# Designing a nanobody against excinuclease ABC subunit C

How can a binder cover a surface where oily and charged groups lie side by side? This site on excinuclease ABC subunit C from Sphingomonadaceae, a DNA repair protein, mixes aromatic rings and leucines with acidic and basic side chains. Burying nonpolar surface is generally favorable, but a polar group that loses its water needs a new partner.

Target sequence: MKRAYLYIMTNKPFGTLYIGMTNTLPARIFQHKNGTGSDFCRKNGLDRLVYIEEYSSPHEAIRREKAMKAWKRRWKTDLIIKANPGWRDLWDDLNA

Starting nanobody: QVQLVESGGGLVQPGGSLRLSCAASGSIFGIISIGWYRQAPGEQRESVASMSVGIITKYADSVKGRFTISRDNAKNTVALQMNSLKPEDTAVYYCHADRYDPGEFTEYWGQGTQVTVSS

Here is the predicted structure of the unmutated complex.
């Protein structure tokens, strides 16, 4: 079963945003939290997972990731606020 | 562009259980949340349960501990398990989804499925 995840990392509510895509969400988020993921996340302390979209096809996730990286910042923060108004770290929900 | 189809409604005795299912078809690109609303006769439509980003669940106070929302990712379906049903749960239950395109939220609704809790 091919699952693909688009996700957003941040350091704090309304903080710096990192958009990524993976087919192994828990493992990839763990890498970001441990500083072995992206250099951008490590250098900017982006260790809070605040948004996830799941797709049944990697192609759809890639398309969404590319589009979202080109969005205005406000469009990205509006999306996060709608889906996760408390800016909760969703890591605990993944491991519950 | 998104079609939502509910199933699983019916008549059940108080204390019984039902499982509602919502299948999403068409383009599910950009769907950020999916959930259930209900409307009893003479009442306003109210949120029952929702799942945002596939993981954040919220429940109306009146159903907490009795209803559980879940996903079946293999079939692009969302289910509502309803246990310990009461007459006051009698309503038409609607599947609902939010789609986000930049600067715009769009809502989708199913046609509804009747749930009746009666002796």
């Amino acid at each position: 079963m091919k699952r693909a995840y688009l996700y957003i990392m941040t350091n704090k509510p309304f903080g710096t945003l990192y958009i990524g895509m993976t087919n192994t969400l828990p493992a990839r988020i763990f890498q970001h939290k441990n500083g072995t993921g992206s250099d951008f996340c490590r250098k900017n302390g982006l260790d809070r997972l605040v948004y996830i979209e799941e797709y049944s096809s990697p192609h759809e996730a890639i398309r969404r990731e590319k589009a979202m990286k080109a969005w205005k910042r406000r469009w990205k923060t509006d999306l996060i606020i709608k889906a996760n108004p408390g800016w909760r770290d969703l890591w605990d929900d993944l491991n519950a | 562009q998104v079609q939502l189809v509910e199933s699983g409604g019916g008549l059940v005795q108080p204390g019984g259980s039902l499982r509602l299912s919502c299948a999403a078809s068409g383009s599910i690109f950009g769907i950020i949340s999916i959930g259930w609303y209900r409307q009893a006769p003479g009442e306003q439509r109210e949120s029952v349960a929702s799942m945002s980003v596939g993981i954040i669940t919220k429940y109306a106070d009146s159903v907490k501990g009795r209803f559980t929302i879940s996903r079946d990712n293999a079939k692009n379906t969302v289910a509502l398990q309803m246990n310990s049903l009461k007459p006051e749960d009698t309503a038409v239950y609607y599947c609902h989804a939010d789609r986000y395109d930049p600067g715009e939220f769009t809502e989708y609704w199913g046609q509804g499925t009747q749930v009746t809790v009666s002796s």

Numbering is sequential along each chain and follows no antibody scheme. All structures and binding effects here come from computation, and only experiments could confirm them.

At the start, the nanobody's CDR1 loop lies against target Y55, R63, R64, L79 and K82. CDR2 meets the target strand at Y51 and I52 and a patch around L90, while CDR3 reaches target R64, W71, W75, L79 and K82. Each design is compared with the parent sequence, meaning the best one so far.

## V to K at position 53

What happens when this CDR2 valine becomes a long, charged lysine? Predicted binding is about the same, and the parent sequence stays. Valine rests against target Y51 and I52, whereas lysine lies along E53 and Y55 and makes a backbone-to-backbone hydrogen bond with E54. Binder D98 gains a salt bridge to target K82, but binder I56 leaves target N84, among other exchanges that appear to cancel.

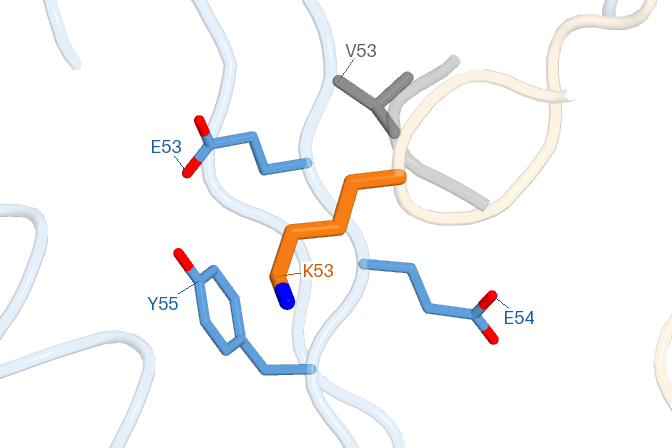
V to K at position 53 beside target E53, E54 and Y55, with the old binder laid onto the new pose, the old side chain gray, the new one orange and the target blue. These views use one predicted model apiece and draw its polar contacts as dashes; the text goes by what most predictions agree on, which may be fewer bonds.

## F to E at position 29

How does an acid compare with a ring in CDR1? No real change in binding is expected, so the substitution is dropped. Phenylalanine touches target Y55, R63 and R64. Glutamate trades these contacts for a salt bridge to R63, while the bridge from binder R71 to target E54 disappears. The new charge pair may only repay what is lost.

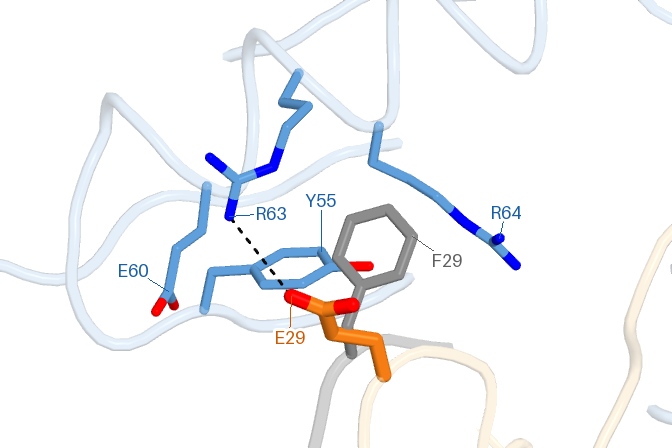
F to E at position 29, with target Y55, E60, R63 and R64.

## I to M at position 34

Does a more flexible hydrophobic residue matter here in CDR1? The prediction is essentially level, leaving the parent sequence in place. Neither residue keeps a steady contact with the target. Elsewhere, binder D98 pairs with target K82 and binder N73 and Y100 lose backbone hydrogen bonds, with no apparent net effect.

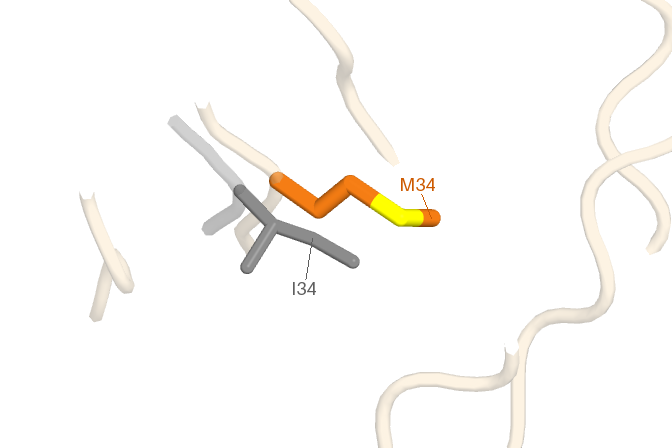
I to M at position 34, with no target residue near enough to be drawn.

## Y to V at position 100

What follows from putting a small, branched side chain at this CDR3 position? The design is predicted to bind worse and is set aside. Tyrosine nestles against target W71, W75 and L79, hydrogen bonds to the W75 backbone, and makes a backbone hydrogen bond with R64. Valine yields no reliable model of the complex. It probably lacks the reach to fill this space, and it has no hydroxyl to offer.

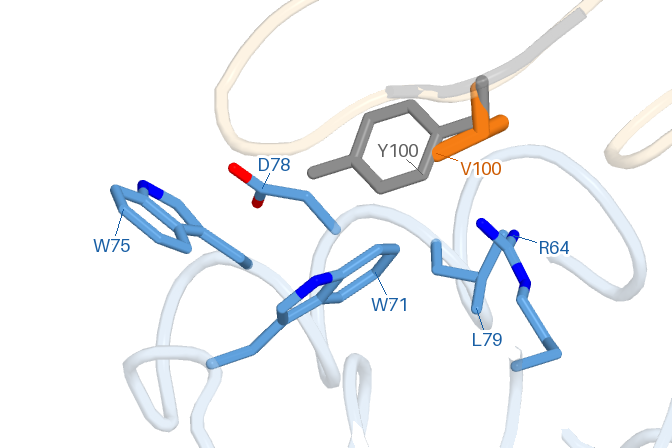
Y to V at position 100, with target R64, W71, W75, D78 and L79.

## G to L at position 103

What does adding a side chain to this CDR3 glycine do? Predicted binding hardly moves, and glycine is retained. Glycine only grazes target W75, and leucine finds no lasting partner. Binder D101 gains a salt bridge to target R64, but binder F29 loses its hold on target R63 and R64, perhaps offsetting it.

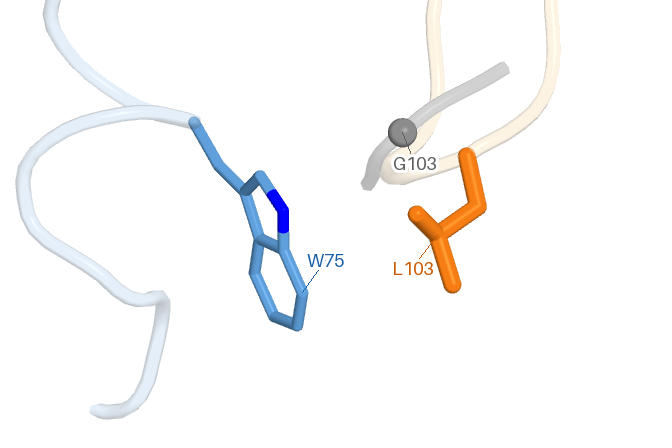
G to L at position 103, with target W75.

## P to E at position 102

How does CDR3 respond when proline gives way to glutamate? The substitution is expected to help, and this design becomes the parent sequence. Both residues lie against target W71 and W75, but the neighboring binder D101 now forms a salt bridge with target R64. Removing proline's backbone constraint may let the loop settle more favorably. The bridge alone is an incomplete explanation, since it also appears in the previous design.

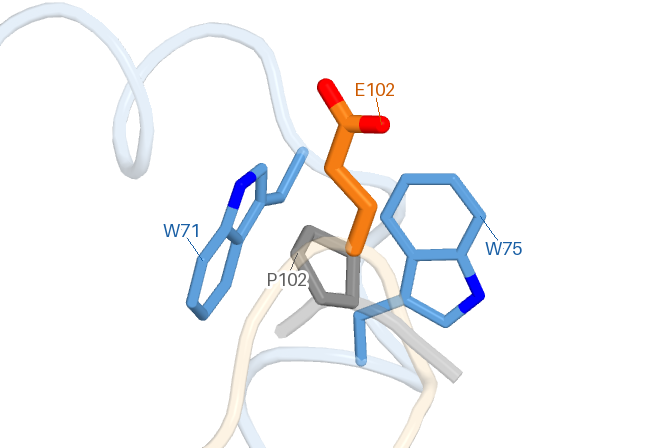
P to E at position 102, with target W71 and W75.

## Y to R at position 100

Can arginine stand in for this CDR3 tyrosine? The result is a predicted loss, so tyrosine stays. Arginine preserves the backbone hydrogen bond with target R64 and the contact with L79. It gives up both target tryptophans, including the hydrogen bond to the W75 backbone. Length alone seems a poor replacement for an aromatic ring with a hydroxyl at its tip.

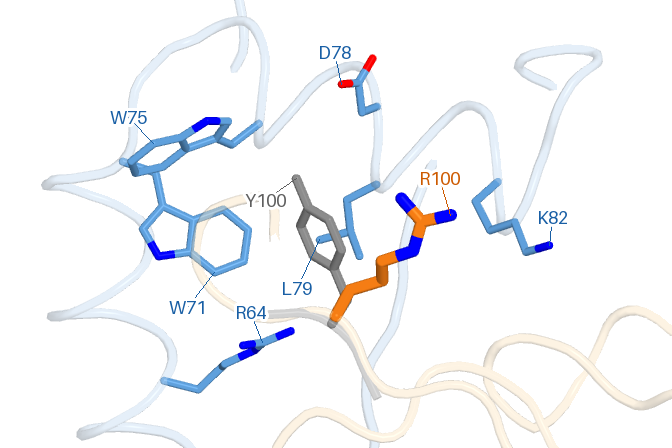
Y to R at position 100, with target R64, W71, W75, D78, L79 and K82.

## G to P at position 30 and Y to D at position 100

What happens with proline in CDR1 and aspartate in CDR3 together? This design is predicted to bind far worse and is discarded. In the parent sequence, G30 brushes target Y55 and R64, while Y100 sits among target W71, W75 and L79. The new complex cannot be placed with confidence. Proline restricts the backbone and aspartate puts charge where a ring was, but the pair does not separate these possible costs.

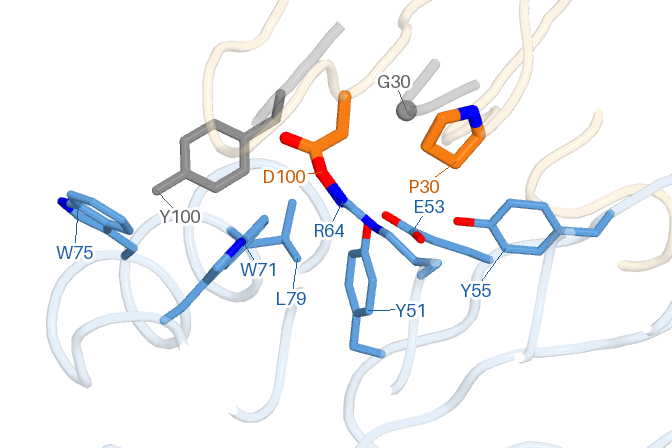
G to P at position 30 and Y to D at position 100, with target Y51, E53, Y55, R64, W71, W75 and L79.

## G to L at position 103, with E at position 102

How does this leucine fare now that its neighbor is glutamate? It is expected to hurt greatly, and the parent sequence stands. Glycine again makes only glancing contact with target W75, and no dependable pose emerges with leucine. The contacts do not explain the difference from the earlier design. Possibly the loop without its proline adopts a shape that needs glycine.

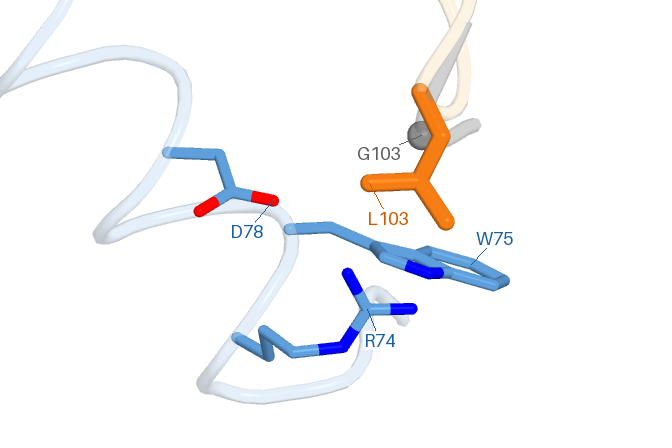
G to L at position 103, with target R74, W75 and D78.

## F to D at position 29 and Y to D at position 100

What if aspartates replace aromatic residues in both CDR1 and CDR3? The outcome is a large predicted loss, and neither substitution is kept. F29 lies against target R63 and R64 and Y100 against the tryptophans and L79, but their replacements give no trustworthy arrangement. Both severe paired losses include D100, which casts suspicion on it without isolating it.

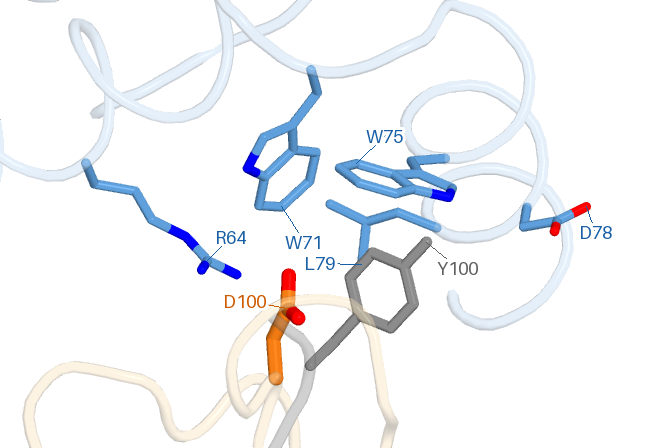
Y to D at position 100, with the variant laid onto the earlier design's pose beside target R64, W71, W75, D78 and L79.

## F to Y at position 29

Does adding a hydroxyl to this CDR1 ring make a difference? The design is predicted to bind better and takes over as the parent sequence. Tyrosine contacts target R63 and R64 just as phenylalanine does, so the contacts do not account for the gain. Aromatic faces generally stack well against arginine, and a more polar ring may suit this charged helix.

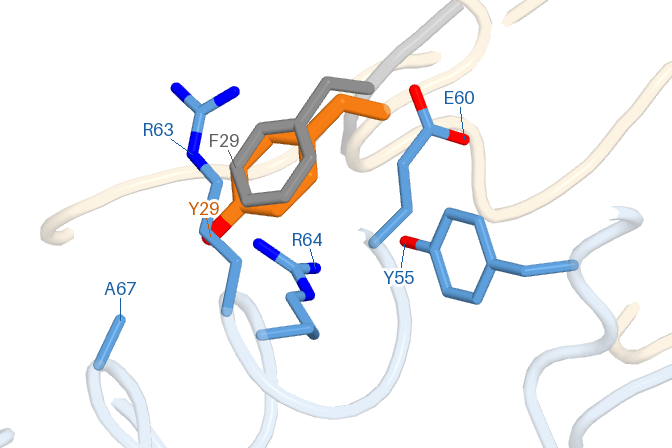
F to Y at position 29, with target Y55, E60, R63, R64 and A67.

## F to L at position 105

What comes of exchanging this CDR3 ring for leucine? It brings a predicted gain and is carried forward. Either side chain leans on target K82. The difference appears at binder Y100, which loses its close packing with target W75, gains contact with D78 and K82, and hydrogen bonds to D78. The smaller leucine may give Y100 room to adjust against this helix.

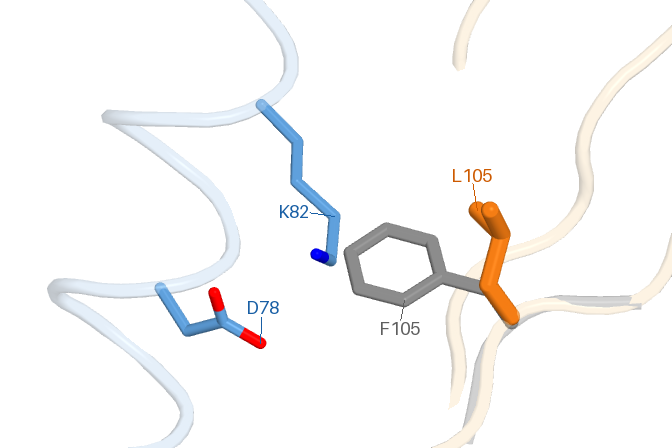
F to L at position 105, with target D78 and K82.

## V to F at position 53

How does a larger hydrophobic group fare in CDR2? Phenylalanine is expected to hurt, so valine remains. The ring meets the same target residues, Y51 and I52. However, binder S52 loses target A83, binder I56 loses target N84, and binder Y100 loses its hydrogen bond to target D78. Rigid bulk may push the surrounding loop away, whereas the flexible lysine could lie along the strand.

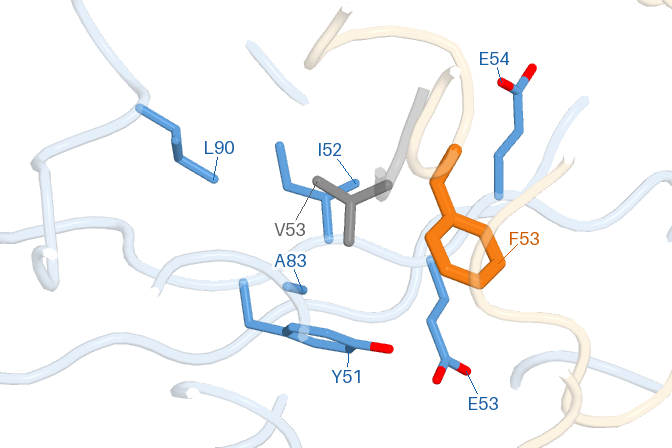
V to F at position 53, with target Y51, I52, E53, E54, A83 and L90.

## V to S at position 53 and E to D at position 102

What do smaller side chains in both CDR2 and CDR3 produce? Together they are expected to help, giving a new parent sequence. Serine gives up target Y51, stays against I52 and hydrogen bonds to its backbone. Aspartate trades glutamate's packing against target W71 and W75 for a hydrogen bond to W71.

These bonds may outweigh the loss of binder Y100's contact with target D78 and the approach of binder K75 to the like-charged target R3. Because the substitutions arrive together, neither can claim the gain alone.

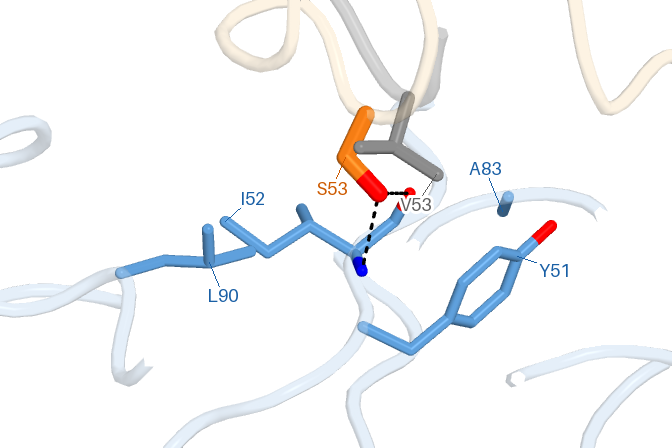
V to S at position 53, with target Y51, I52, A83 and L90.

## Y to D at position 100

What does this CDR3 aspartate do by itself? Predicted binding is far worse, and the substitution is rejected. Tyrosine's contacts with target R64, W71, W75 and L79 give way to a complex with no credible pose. A short, charged side chain is probably ill suited to this largely nonpolar hollow. D100 could therefore explain both earlier paired losses, leaving the effects of P30 and D29 unknown.

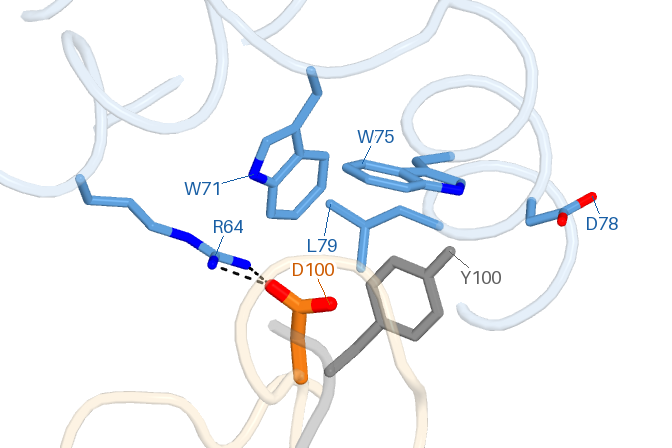
Y to D at position 100, with target R64, W71, W75, D78 and L79.

## I to R at position 55

How does a positive charge compare with this CDR2 isoleucine? The design is predicted to bind worse, so isoleucine stays. It fits against target L90 and D93, while arginine only skims Y5, D93 and L94 and forms no salt bridge. Binder I28 and Y29 also leave target Y55, and binder S53 loses its hydrogen bond. Compact nonpolar packing seems more useful here than a charge near D93.

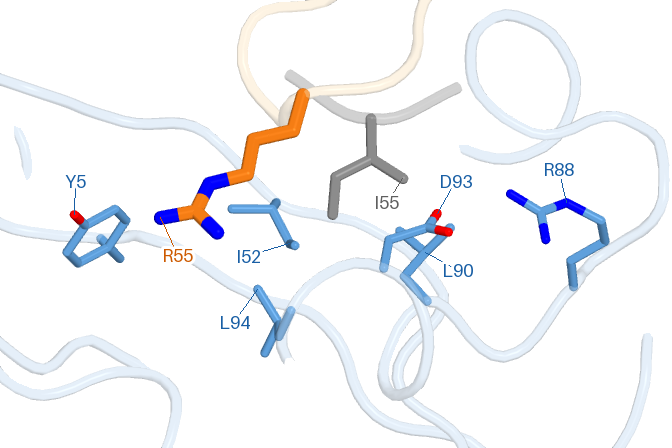
I to R at position 55, with target Y5, I52, R88, L90, D93 and L94.

## S to G at position 53

What happens when this CDR2 side chain is removed altogether? A large predicted loss follows, and serine is retained. Serine's hydrogen bond and close contact with target I52 are replaced by faint contacts with I52, E53 and E54. The nanobody shifts, and binder I28, Y29 and G30 all lose their interactions with target Y55. An absent side chain and a looser backbone may unsettle both loops.

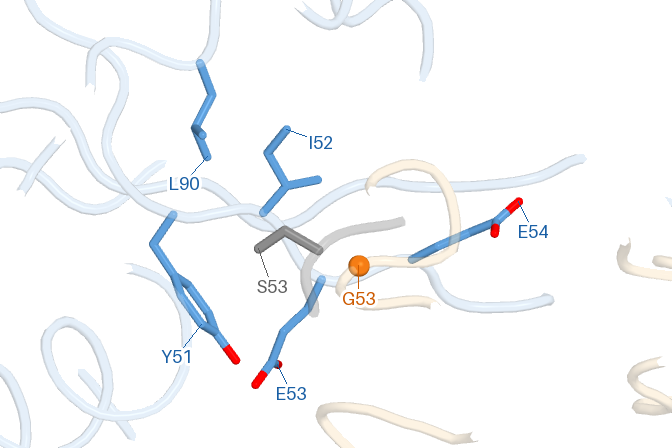
S to G at position 53, with target Y51, I52, E53, E54 and L90.

## S to N at position 53

Can a larger polar residue take serine's place? Asparagine is expected to hurt and is not adopted. It still hydrogen bonds to the backbone of target I52, adds a bond to the A83 backbone, and touches Y51 and L90 in place of packing against I52. These contacts do not clearly explain the loss, though burying a bulkier amide may cost more than its bonding returns.

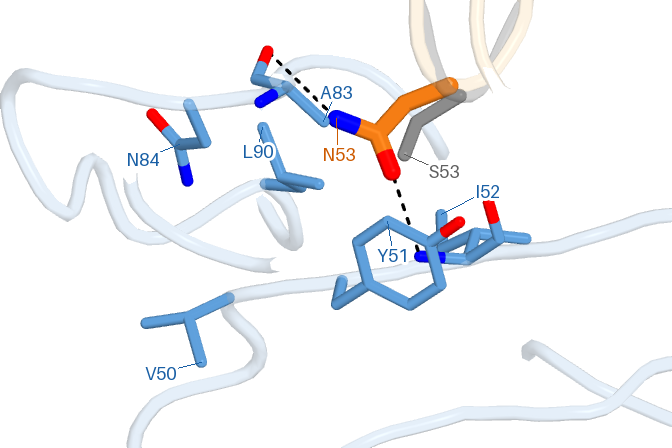
S to N at position 53, with target V50, Y51, I52, A83, N84 and L90.

## The resulting nanobody

The best design carries F to Y at position 29, V to S at position 53, P to D at position 102 (by way of E) and F to L at position 105. It is predicted to bind far better than the starting nanobody, with a confidently modelled interface.

Final sequence: QVQLVESGGGLVQPGGSLRLSCAASGSIYGIISIGWYRQAPGEQRESVASMSSGIITKYADSVKGRFTISRDNAKNTVALQMNSLKPEDTAVYYCHADRYDDGELTEYWGQGTQVTVSS

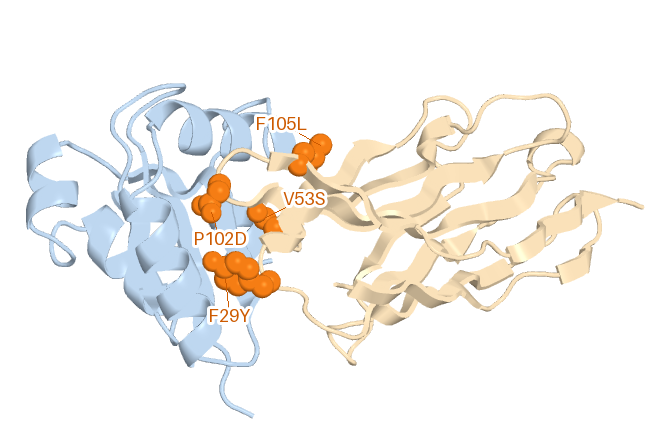
The whole final complex, with the target pale blue, the binder pale orange and side chains that differ from the start as orange spheres.

## What this target wants from a binder

Above all, the predictions favor tyrosine at binder position 100, set among target W71, W75 and L79 and hydrogen bonded to the W75 backbone. Around it in CDR3, they favor D101 paired with target R64, an acid in place of proline at 102, glycine at 103 and leucine at 105 against target K82.

In CDR1, the preferred residue at 29 is tyrosine, lying against target Y55, R63 and R64, with binder I28 and G30 also engaging Y55. In CDR2, the models favor a small hydrogen-bonding serine at 53 beside target I52, though its gain is seen only together with D102, and a nonpolar isoleucine at 55 against target L90. Binder I32, S52, I56 and the salt bridge from binder R71 to target E54 add contacts that no substitution directly probes.

The predictions argue against valine, arginine or aspartate at 100, against glycine, phenylalanine or asparagine at 53, and against arginine at 55. They also disfavor leucine at 103 once glutamate replaces the neighboring proline, so a substitution that looks harmless in one parent sequence needs checking again in the next.